# Shaping a minibinder against a bacterial four helix bundle protein

A tyrosine stood at the heart of the binding site on the target, a bacterial four helix bundle protein, offering a ring for nonpolar contact and a hydroxyl for hydrogen bonding. A 92-residue minibinder met this surface with two helices and the loop between them. All structures and outcomes described here were computed, with each predicted complex judged at its interface, and none was measured.

Target sequence: MQSQTGNKIISFKDLIIYQNTYKASVEVMLKIVPSLPDSERFDLKDQLSRSCKAVPRLIAEGYAKRHQRLGFQKYLDDALGECNELIVSLSHAKDVYHKQVDTDFCDKMIELYEISGKQIYKLSESWSKIKGVKGIRS

Starting binder sequence: NNMTIEEQFEELLRFMYDVLVDVLVRLVASAQRDGSRTPEEITEEMFELFDGAMGVARAWAAENGVPDPESRIRELRRKLRREIERELRAAQ

The two are predicted to dock like this:
């Protein structure tokens, strides 16, 4: 079911970023985390796992609370922070464990999280403006 | 890694389910604090999010040749429904 907010399409765009970051997190968990050594189980593997889960969760939770004045924007900003943490952690995996991880795949995931972060930022900014002018154009 | 494609699909579904349950718990807790959402609204939002996540799971299954992903997705949907009911009951 879609929100009752006016011009719709908003939920479709929100869901695309959710789906894309969900897919990214699955790829990291299935293809990168298992290739890291057991010595990283409670460090880099845990960092990647936590941040991977957090990105789609924050977007989903924010989407579900989008009718609250600042609900979606705050969660999107937090999700952007998690994307940045993932970029750092993936860079460390690539640079330190280049003999164990698929470094080309790490580069692809880093680029994806950079793009996703930009998309999240733009959505957060746009959502704030839409809520601020909604009474004028609805 | 040494997992079969079916085992990888199960891991993917488990990961997605864990994320959705975490969202559910947080939505229920938020509604208890401020009364912002009804049980019906939470239920509807959770299935909307589930359907979005399963779009990803279906695409992955098709890309990797997983047989009959819909039977597993239907099972997971029933599991999520039970979890939603449990969480909403516990919140009353």
């Amino acid at each position: 079911m879609q929100s009752q907010t006016g011009n719709k399409i908003i939920s479709f765009k929100d869901l695309i970023i959710y789906q894309n970051t969900y897919k990214a997190s699955v790829e990291v968990m299935l293809k990168i985390v298992p290739s890291l050594p057991d010595s990283e189980r409670f460090d880099l593997k845990d960092q990647l796992s936590r941040s991977c889960k957090a990105v789609p969760r924050l977007i989903a939770e924010g989407y579900a609370k989008r009718h609250q004045r600042l609900g979606f924007q705050k969660y999107l900003d937090d999700a952007l922070g998690e994307c940045n943490e993932l970029i750092v952690s993936l860079s460390h995996a690539k640079d330190v464990y280049h003999k164990q991880v698929d470094t080309d795949f790490c580069d692809k995931m880093i680029e994806l999280y950079e793009i996703s972060g930009k998309q999240i930022y733009k959505l957060s900014e746009s959502w704030s403006k839409i809520k601020g002018v909604k009474g004028i154009r609805s | 890694n040494n997992m079969t494609i079916e085992e990888q699909f199960e891991e993917l579904l488990r990961f997605m389910y864990d994320v959705l349950v975490d969202v559910l718990v947080r939505l229920v807790a938020s509604a208890q604090r401020d009364g912002s959402r009804t049980p019906e609204e939470i239920t509807e939002e959770m299935f909307e999010l589930f359907d979005g996540a399963m779009g990803v799971a279906r695409a992955w299954a098709a890309e990797n040749g997983v047989p009959d992903p819909e039977s597993r997705i239907r099972e997971l949907r029933r599991k999520l429904r039970r979890e939603i009911e449990r969480e909403l009951r516990a919140a009353q």

That tyrosine, target Y22, touched binder F15, M16 and V19 on the first helix and A53 on the second. Each variant below carried one binder edit and was compared with the template, meaning the best design up to that point.

## Along the binder's two helices

The first variant changed E to V at position 11, where the first helix rested against target L30. Modeling suggested that the binder lost much of its affinity, and no reliable bound arrangement emerged. Valine might seem a natural partner for leucine, but its shorter reach and poorer fit in helices may have counted for more.

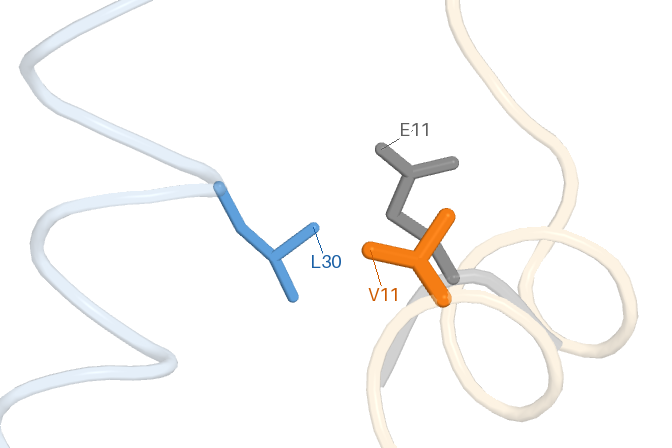
E to V at position 11 beside target L30, with the old side chain gray, the new one orange and target residues blue. These views use one predicted model apiece and draw its polar contacts as dashes; only those that persist from model to model count as bonds in the text.

On the second helix, L49 touched target Y18 and A60, and its backbone hydrogen-bonded to Y18. With L to E at position 49, the binder was predicted to bind far less readily. It could not be placed with confidence, plausibly because a carboxylate is costly to pull out of water and set against nonpolar groups.

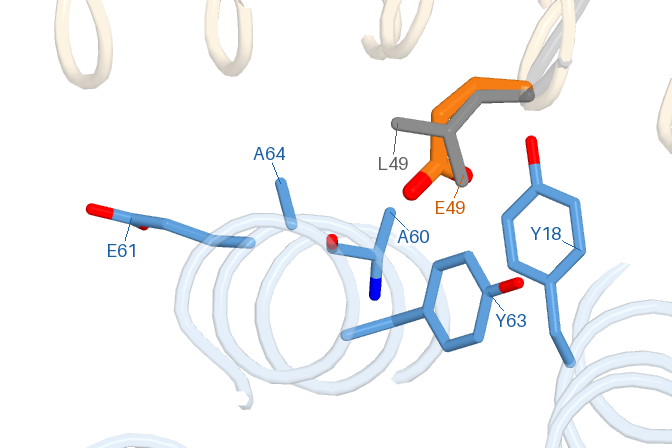
L to E at position 49, laid onto the template's pose near target Y18, A60, E61, Y63 and A64.

L to I at position 20 altered a first-helix residue that only grazed target Y18 and Y22. The change was predicted to hurt binding badly and left the binder's placement uncertain. Such light contacts did not explain the loss, although isoleucine's branch near the backbone may have disturbed the binder's own packing.

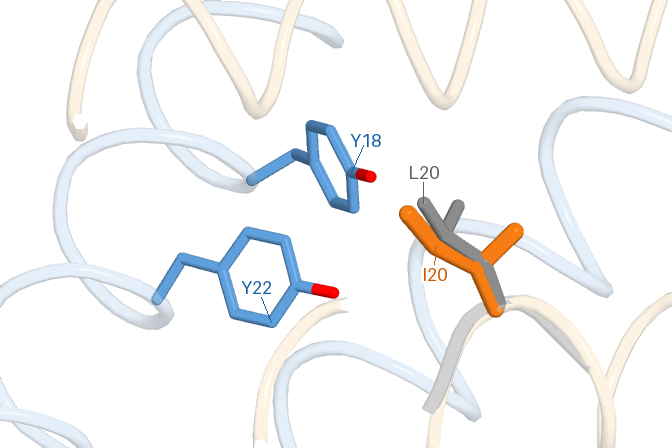
L to I at position 20, overlaid on the template's pose beside target Y18 and Y22.

E to F at position 48 replaced a second-helix glutamate that lay against target Y63 and hydrogen-bonded to it. Binding was expected to be weaker than the template's. No dependable complex appeared, and a likely cause was that phenylalanine's ring could not replace the hydrogen bond.

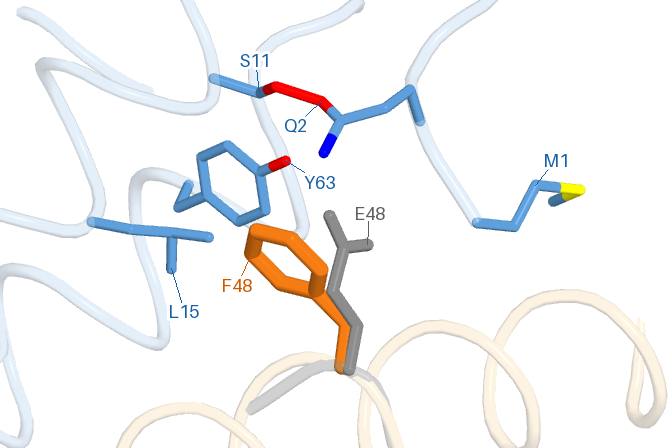
E to F at position 48, laid onto the template's pose near target S11, L15 and Y63.

Late in the first helix, S30 just brushed target K65. After S to Y at position 30, predicted binding was sharply reduced. The binder found no clear resting place, perhaps because a large aromatic side chain needed more room than this edge of the site offered.

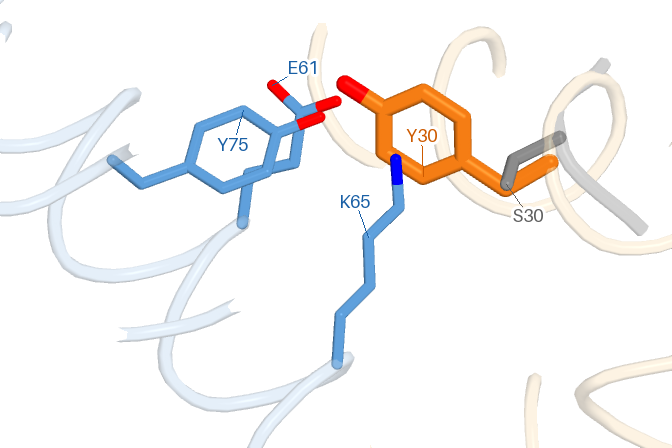
S to Y at position 30, overlaid on the template's pose near target E61, K65 and Y75.

G to Q at position 52 added a side chain where the second helix's backbone hydrogen-bonded to target Q19. Its computed effect was to reduce binding greatly, with no well-defined complex. Glycine lets a helix approach its partner very closely, so glutamine may have held the surfaces apart.

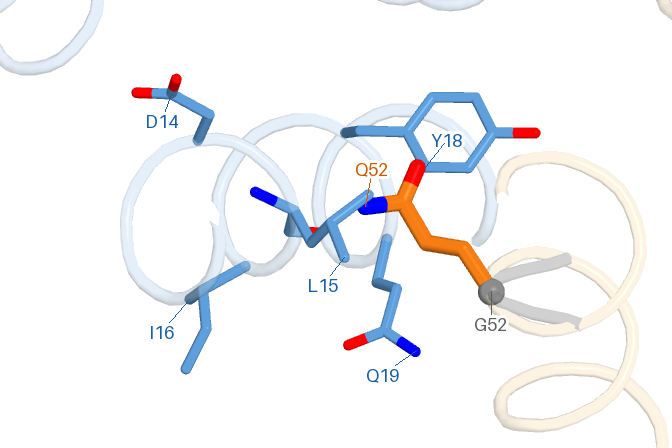
G to Q at position 52, laid onto the template's pose near target L15, Y18 and Q19.

## Around target Y18 and Y22

F to L at position 15 trimmed a first-helix residue that spanned target Y22, S25, V26, M29 and K53. Modeling suggested a large loss of affinity, and the binding arrangement became uncertain. Leucine kept the nonpolar character but probably could not cover this broad patch as the ring had.

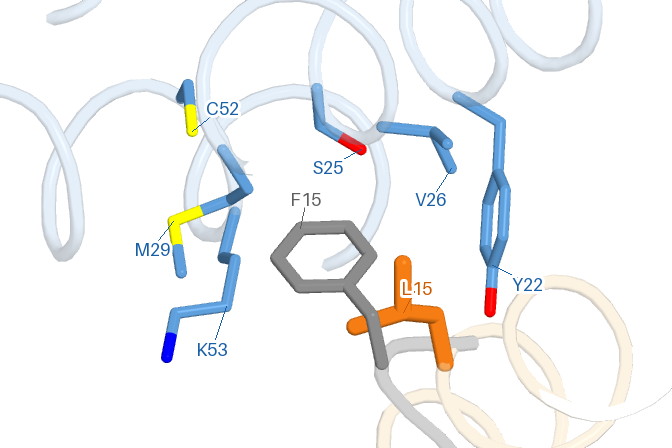
F to L at position 15 among target Y22, S25, V26, M29, C52 and K53.

L to G at position 20 removed the side chain that skimmed target Y18 and Y22. The binder was now predicted to bind much less readily and had no settled placement. Since isoleucine had also fared poorly, leucine's particular shape and preference for helices probably supported the binder's fold.

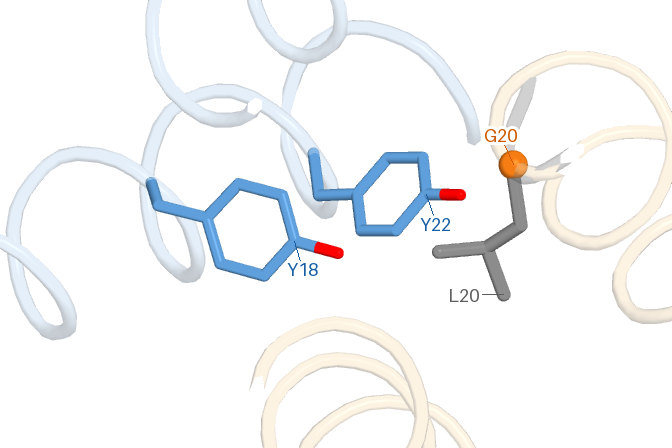
L to G at position 20, overlaid on the template's pose beside target Y18 and Y22.

G to L at position 52 put a nonpolar side chain on the residue whose backbone bonded to target Q19. The change hurt predicted binding, though less severely than glutamine had. Again no trustworthy complex formed, suggesting that bulk was a problem even without polarity.

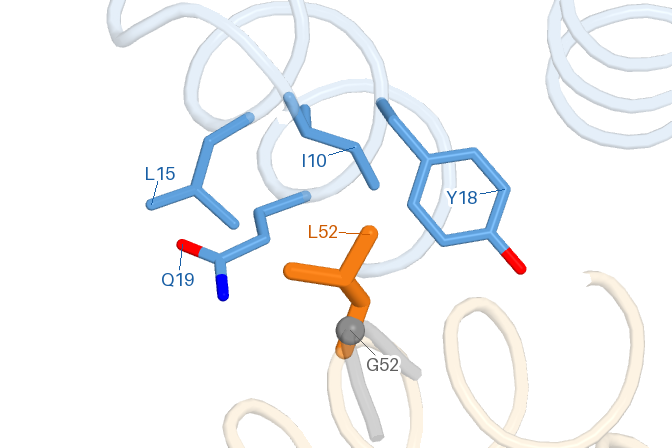
G to L at position 52 near target I10, L15, Y18 and Q19.

G to E at position 52 brought a negative charge to the same backbone contact with target Q19. Binding was expected to be far weaker than the template's, and the new contacts could not be established. With polar, nonpolar and charged replacements all losing ground, lack of space was the simplest reading.

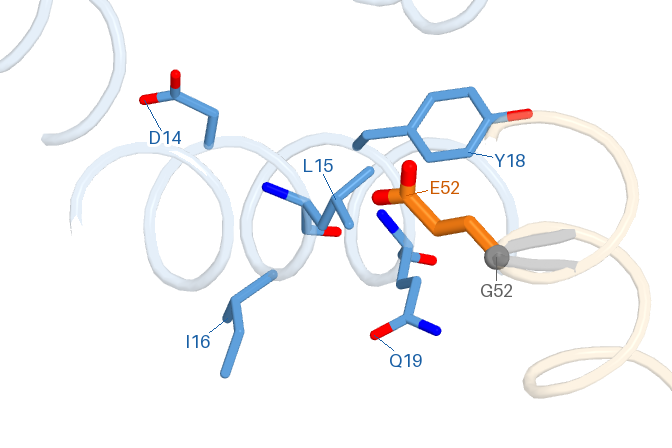
G to E at position 52, laid onto the template's pose near target D14, L15, Y18 and Q19.

## The target helix from R57 to A64

R to E at position 26 reversed a first-helix charge that lay against target E61 and close against the likewise positive R57. Binding, as modeled, was greatly reduced, with no convincing docked structure. Any relief of repulsion from R57 may have been outweighed by new repulsion from target E61 and the binder's own D22.

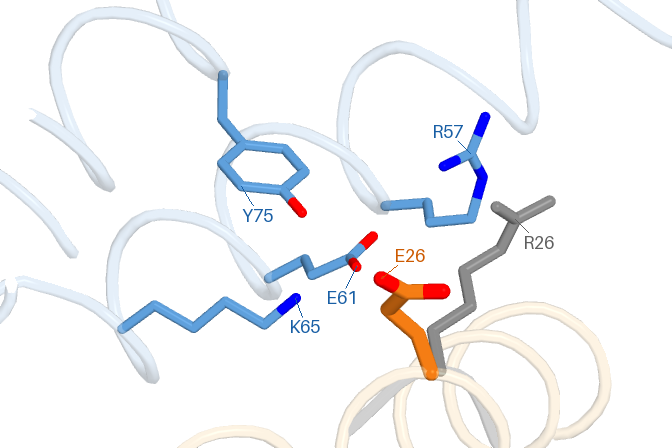
R to E at position 26, overlaid on the template's pose near target R57, E61, K65 and Y75.

L to F at position 49 enlarged the residue that touched target Y18 and A60. Its predicted effect was to improve binding greatly, and this variant replaced the starting design as the template. F49 kept the backbone hydrogen bond to target Y18 while its side chain lay against A60, Y63 and A64. Binder V23 also gained contact with target A60, and binder L27 with target E61. The ring probably filled this largely nonpolar space better than leucine, without the cost of burying glutamate's charge.

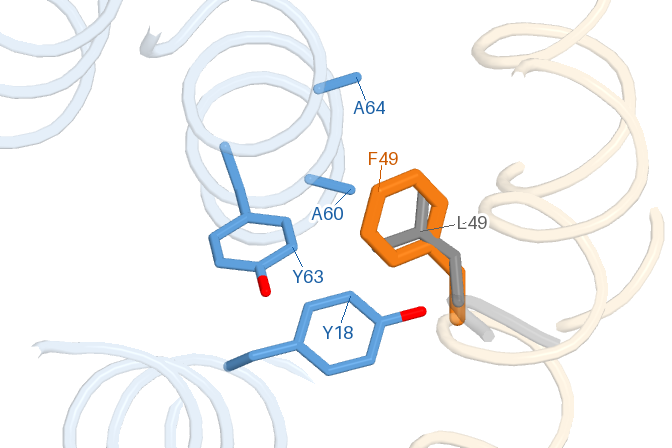
L to F at position 49 among target Y18, A60, Y63 and A64.

## The binder's second helix and loop region

With F49 in place, A to E at position 59 changed a second-helix residue that had no consistent contact with the target. Modeling suggested a steep fall in affinity, and the complex was poorly defined. Interface contacts offered no explanation, though an effect on the binder's fold was possible.

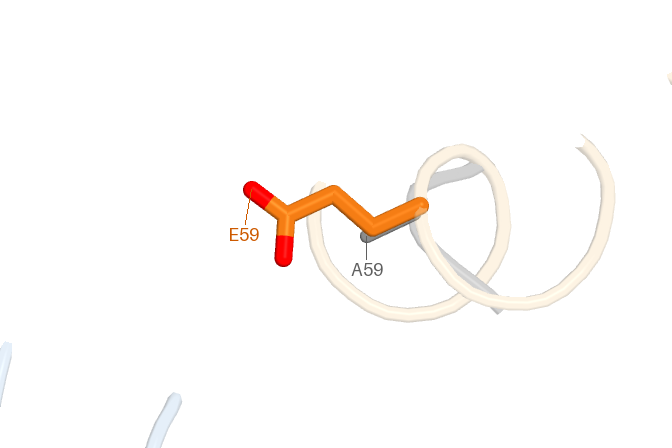
A to E at position 59, laid onto the template's pose, with no target residue close enough to draw.

Binder E45, on the second helix, touched target A64 and formed a salt bridge with R66. Given E to Y at position 45, the binder was expected to bind far less readily. No reliable placement remained, probably in part because neutral tyrosine could not sustain the charge pairing.

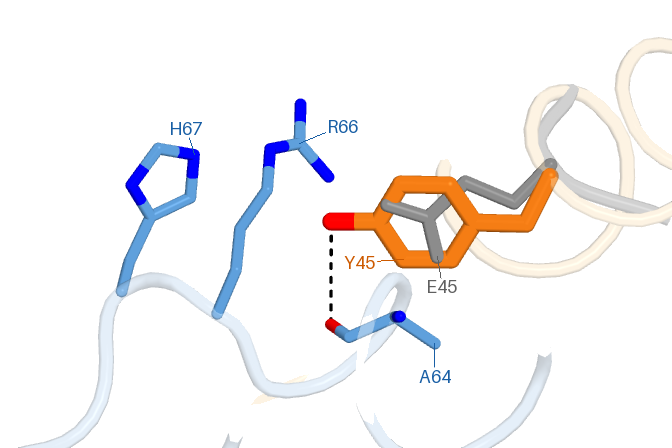
E to Y at position 45 near target A64, R66 and H67.

R to D at position 37 replaced a loop arginine that hydrogen-bonded to the backbone of target A64. The change helped predicted binding greatly and joined F49 in the template. D37 itself only grazed A64, but binder S30 gained a hydrogen bond to target K65, and binder F49 traded contact with target A64 for F12. A negative loop may have suited the nearby positive K65 and R66 of the target, letting the binder settle differently.

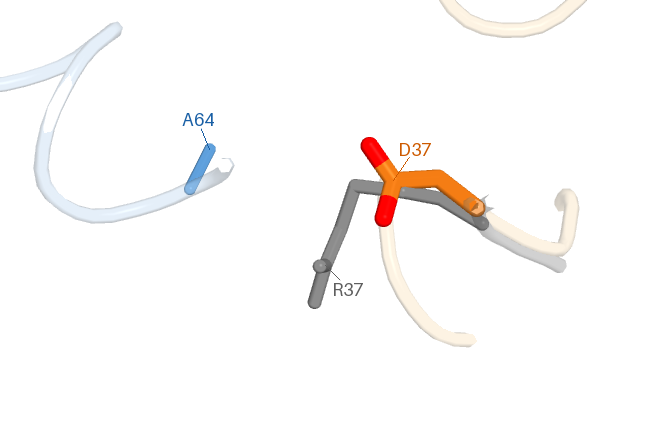
R to D at position 37 beside target A64.

## The face of the binder's first helix

S to Q at position 30 lengthened the residue that now hydrogen-bonded to target K65. Binding was expected to be weaker than the new template's. Q30 still leaned on K65, but the hydrogen bond was gone. Together with the earlier tyrosine, this suggested that a small polar group best fitted the gap.

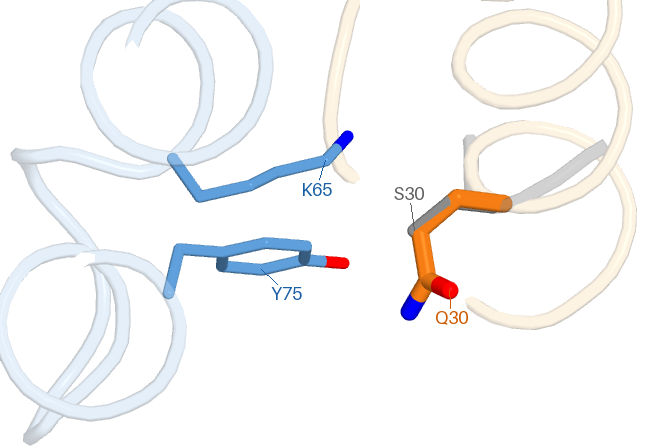
S to Q at position 30 near target K65 and Y75.

L to R at position 12 introduced a charge where leucine had rested on target V26. Predicted binding afterward was much reduced. R12 made no lasting target contact, binder D22 no longer nestled against target R57, and binder F49 lost target F12. Arginine was probably a poor match for the nonpolar patch, with consequences across the interface.

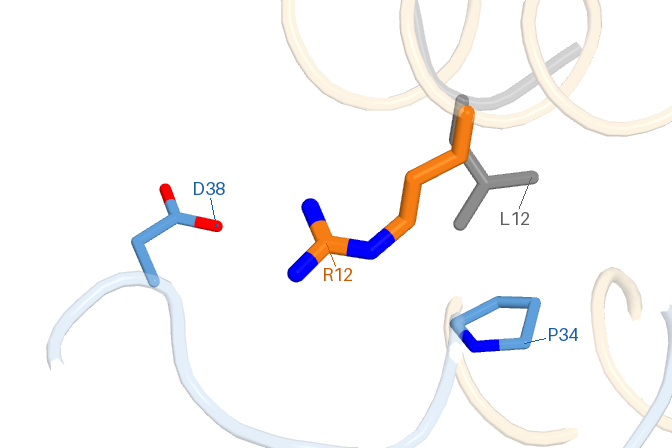
L to R at position 12 near target P34 and D38, with the old binder laid onto the new pose.

L to M at position 12 exchanged that same partner of target V26 for an unbranched nonpolar residue. The computed effect was to reduce binding, though less than with arginine. The binder adopted a different pose, with M12 against target P34, hinting that leucine's shape mattered as well as its nonpolar character.

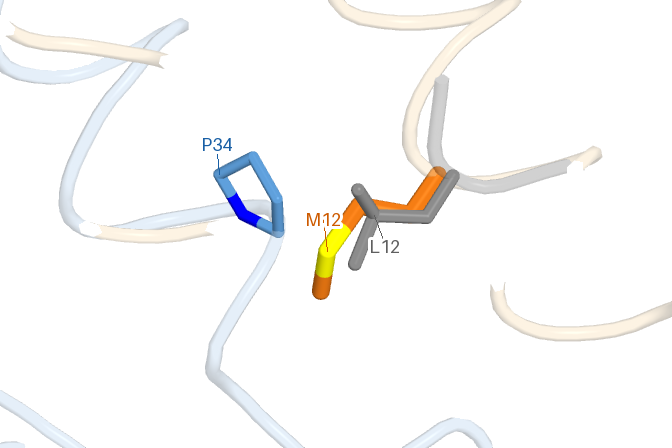
L to M at position 12 beside target P34, with the old binder laid onto the new pose.

V to K at position 23 altered a residue tucked against target R57 and A60. Modeling suggested that affinity dropped sharply, and no credible bound structure emerged. Lysine probably crowded this spot while bringing a positive charge next to R57.

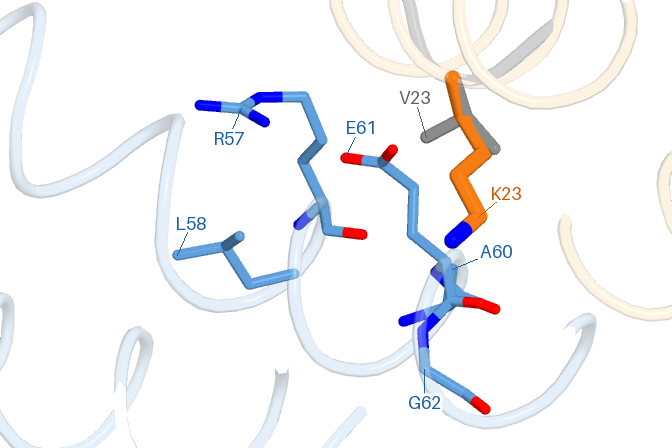
V to K at position 23, overlaid on the template's pose near target R57, A60 and E61.

## The whole interface

The best design carried L to F at position 49 and R to D at position 37. It was predicted to bind far better than the start, with a confidently modeled interface.

Final binder sequence: NNMTIEEQFEELLRFMYDVLVDVLVRLVASAQRDGSDTPEEITEEMFEFFDGAMGVARAWAAENGVPDPESRIRELRRKLRREIERELRAAQ

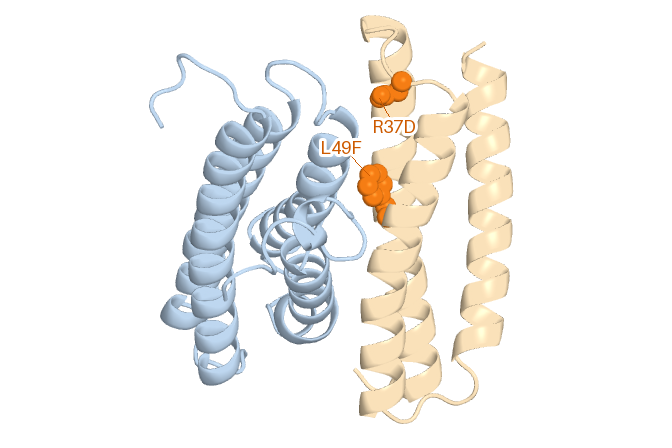
The final complex, with the target pale blue, the binder pale orange and side chains that differ from the start as orange spheres.

The predictions favored a nonpolar center with closely matched shapes. That meant binder L12 on target V26, an aromatic F15 across target S25, V26, M29 and K53, and a compact V23 against target R57 and A60. Another ring, binder F49, met target F12, A60 and Y63. Binder M16, V19 and A53 surrounded target Y22, although no variant tested them.

Around that center, the models preferred polar residues: binder E45 paired with target R66, a small S30 bonded to target K65, and aspartate over arginine at loop position 37. Binder D22, also untested, kept a salt bridge to target R57. Binder E11, R26 and E48 each outperformed the one replacement tried, with E48 ending up against target F12.

The predictions disfavored charge at binder positions 12, 23 and 49, extra bulk at 30, and every side chain tried in place of G52. They also favored keeping binder L20 and A59, which mattered despite having little or no contact with the target.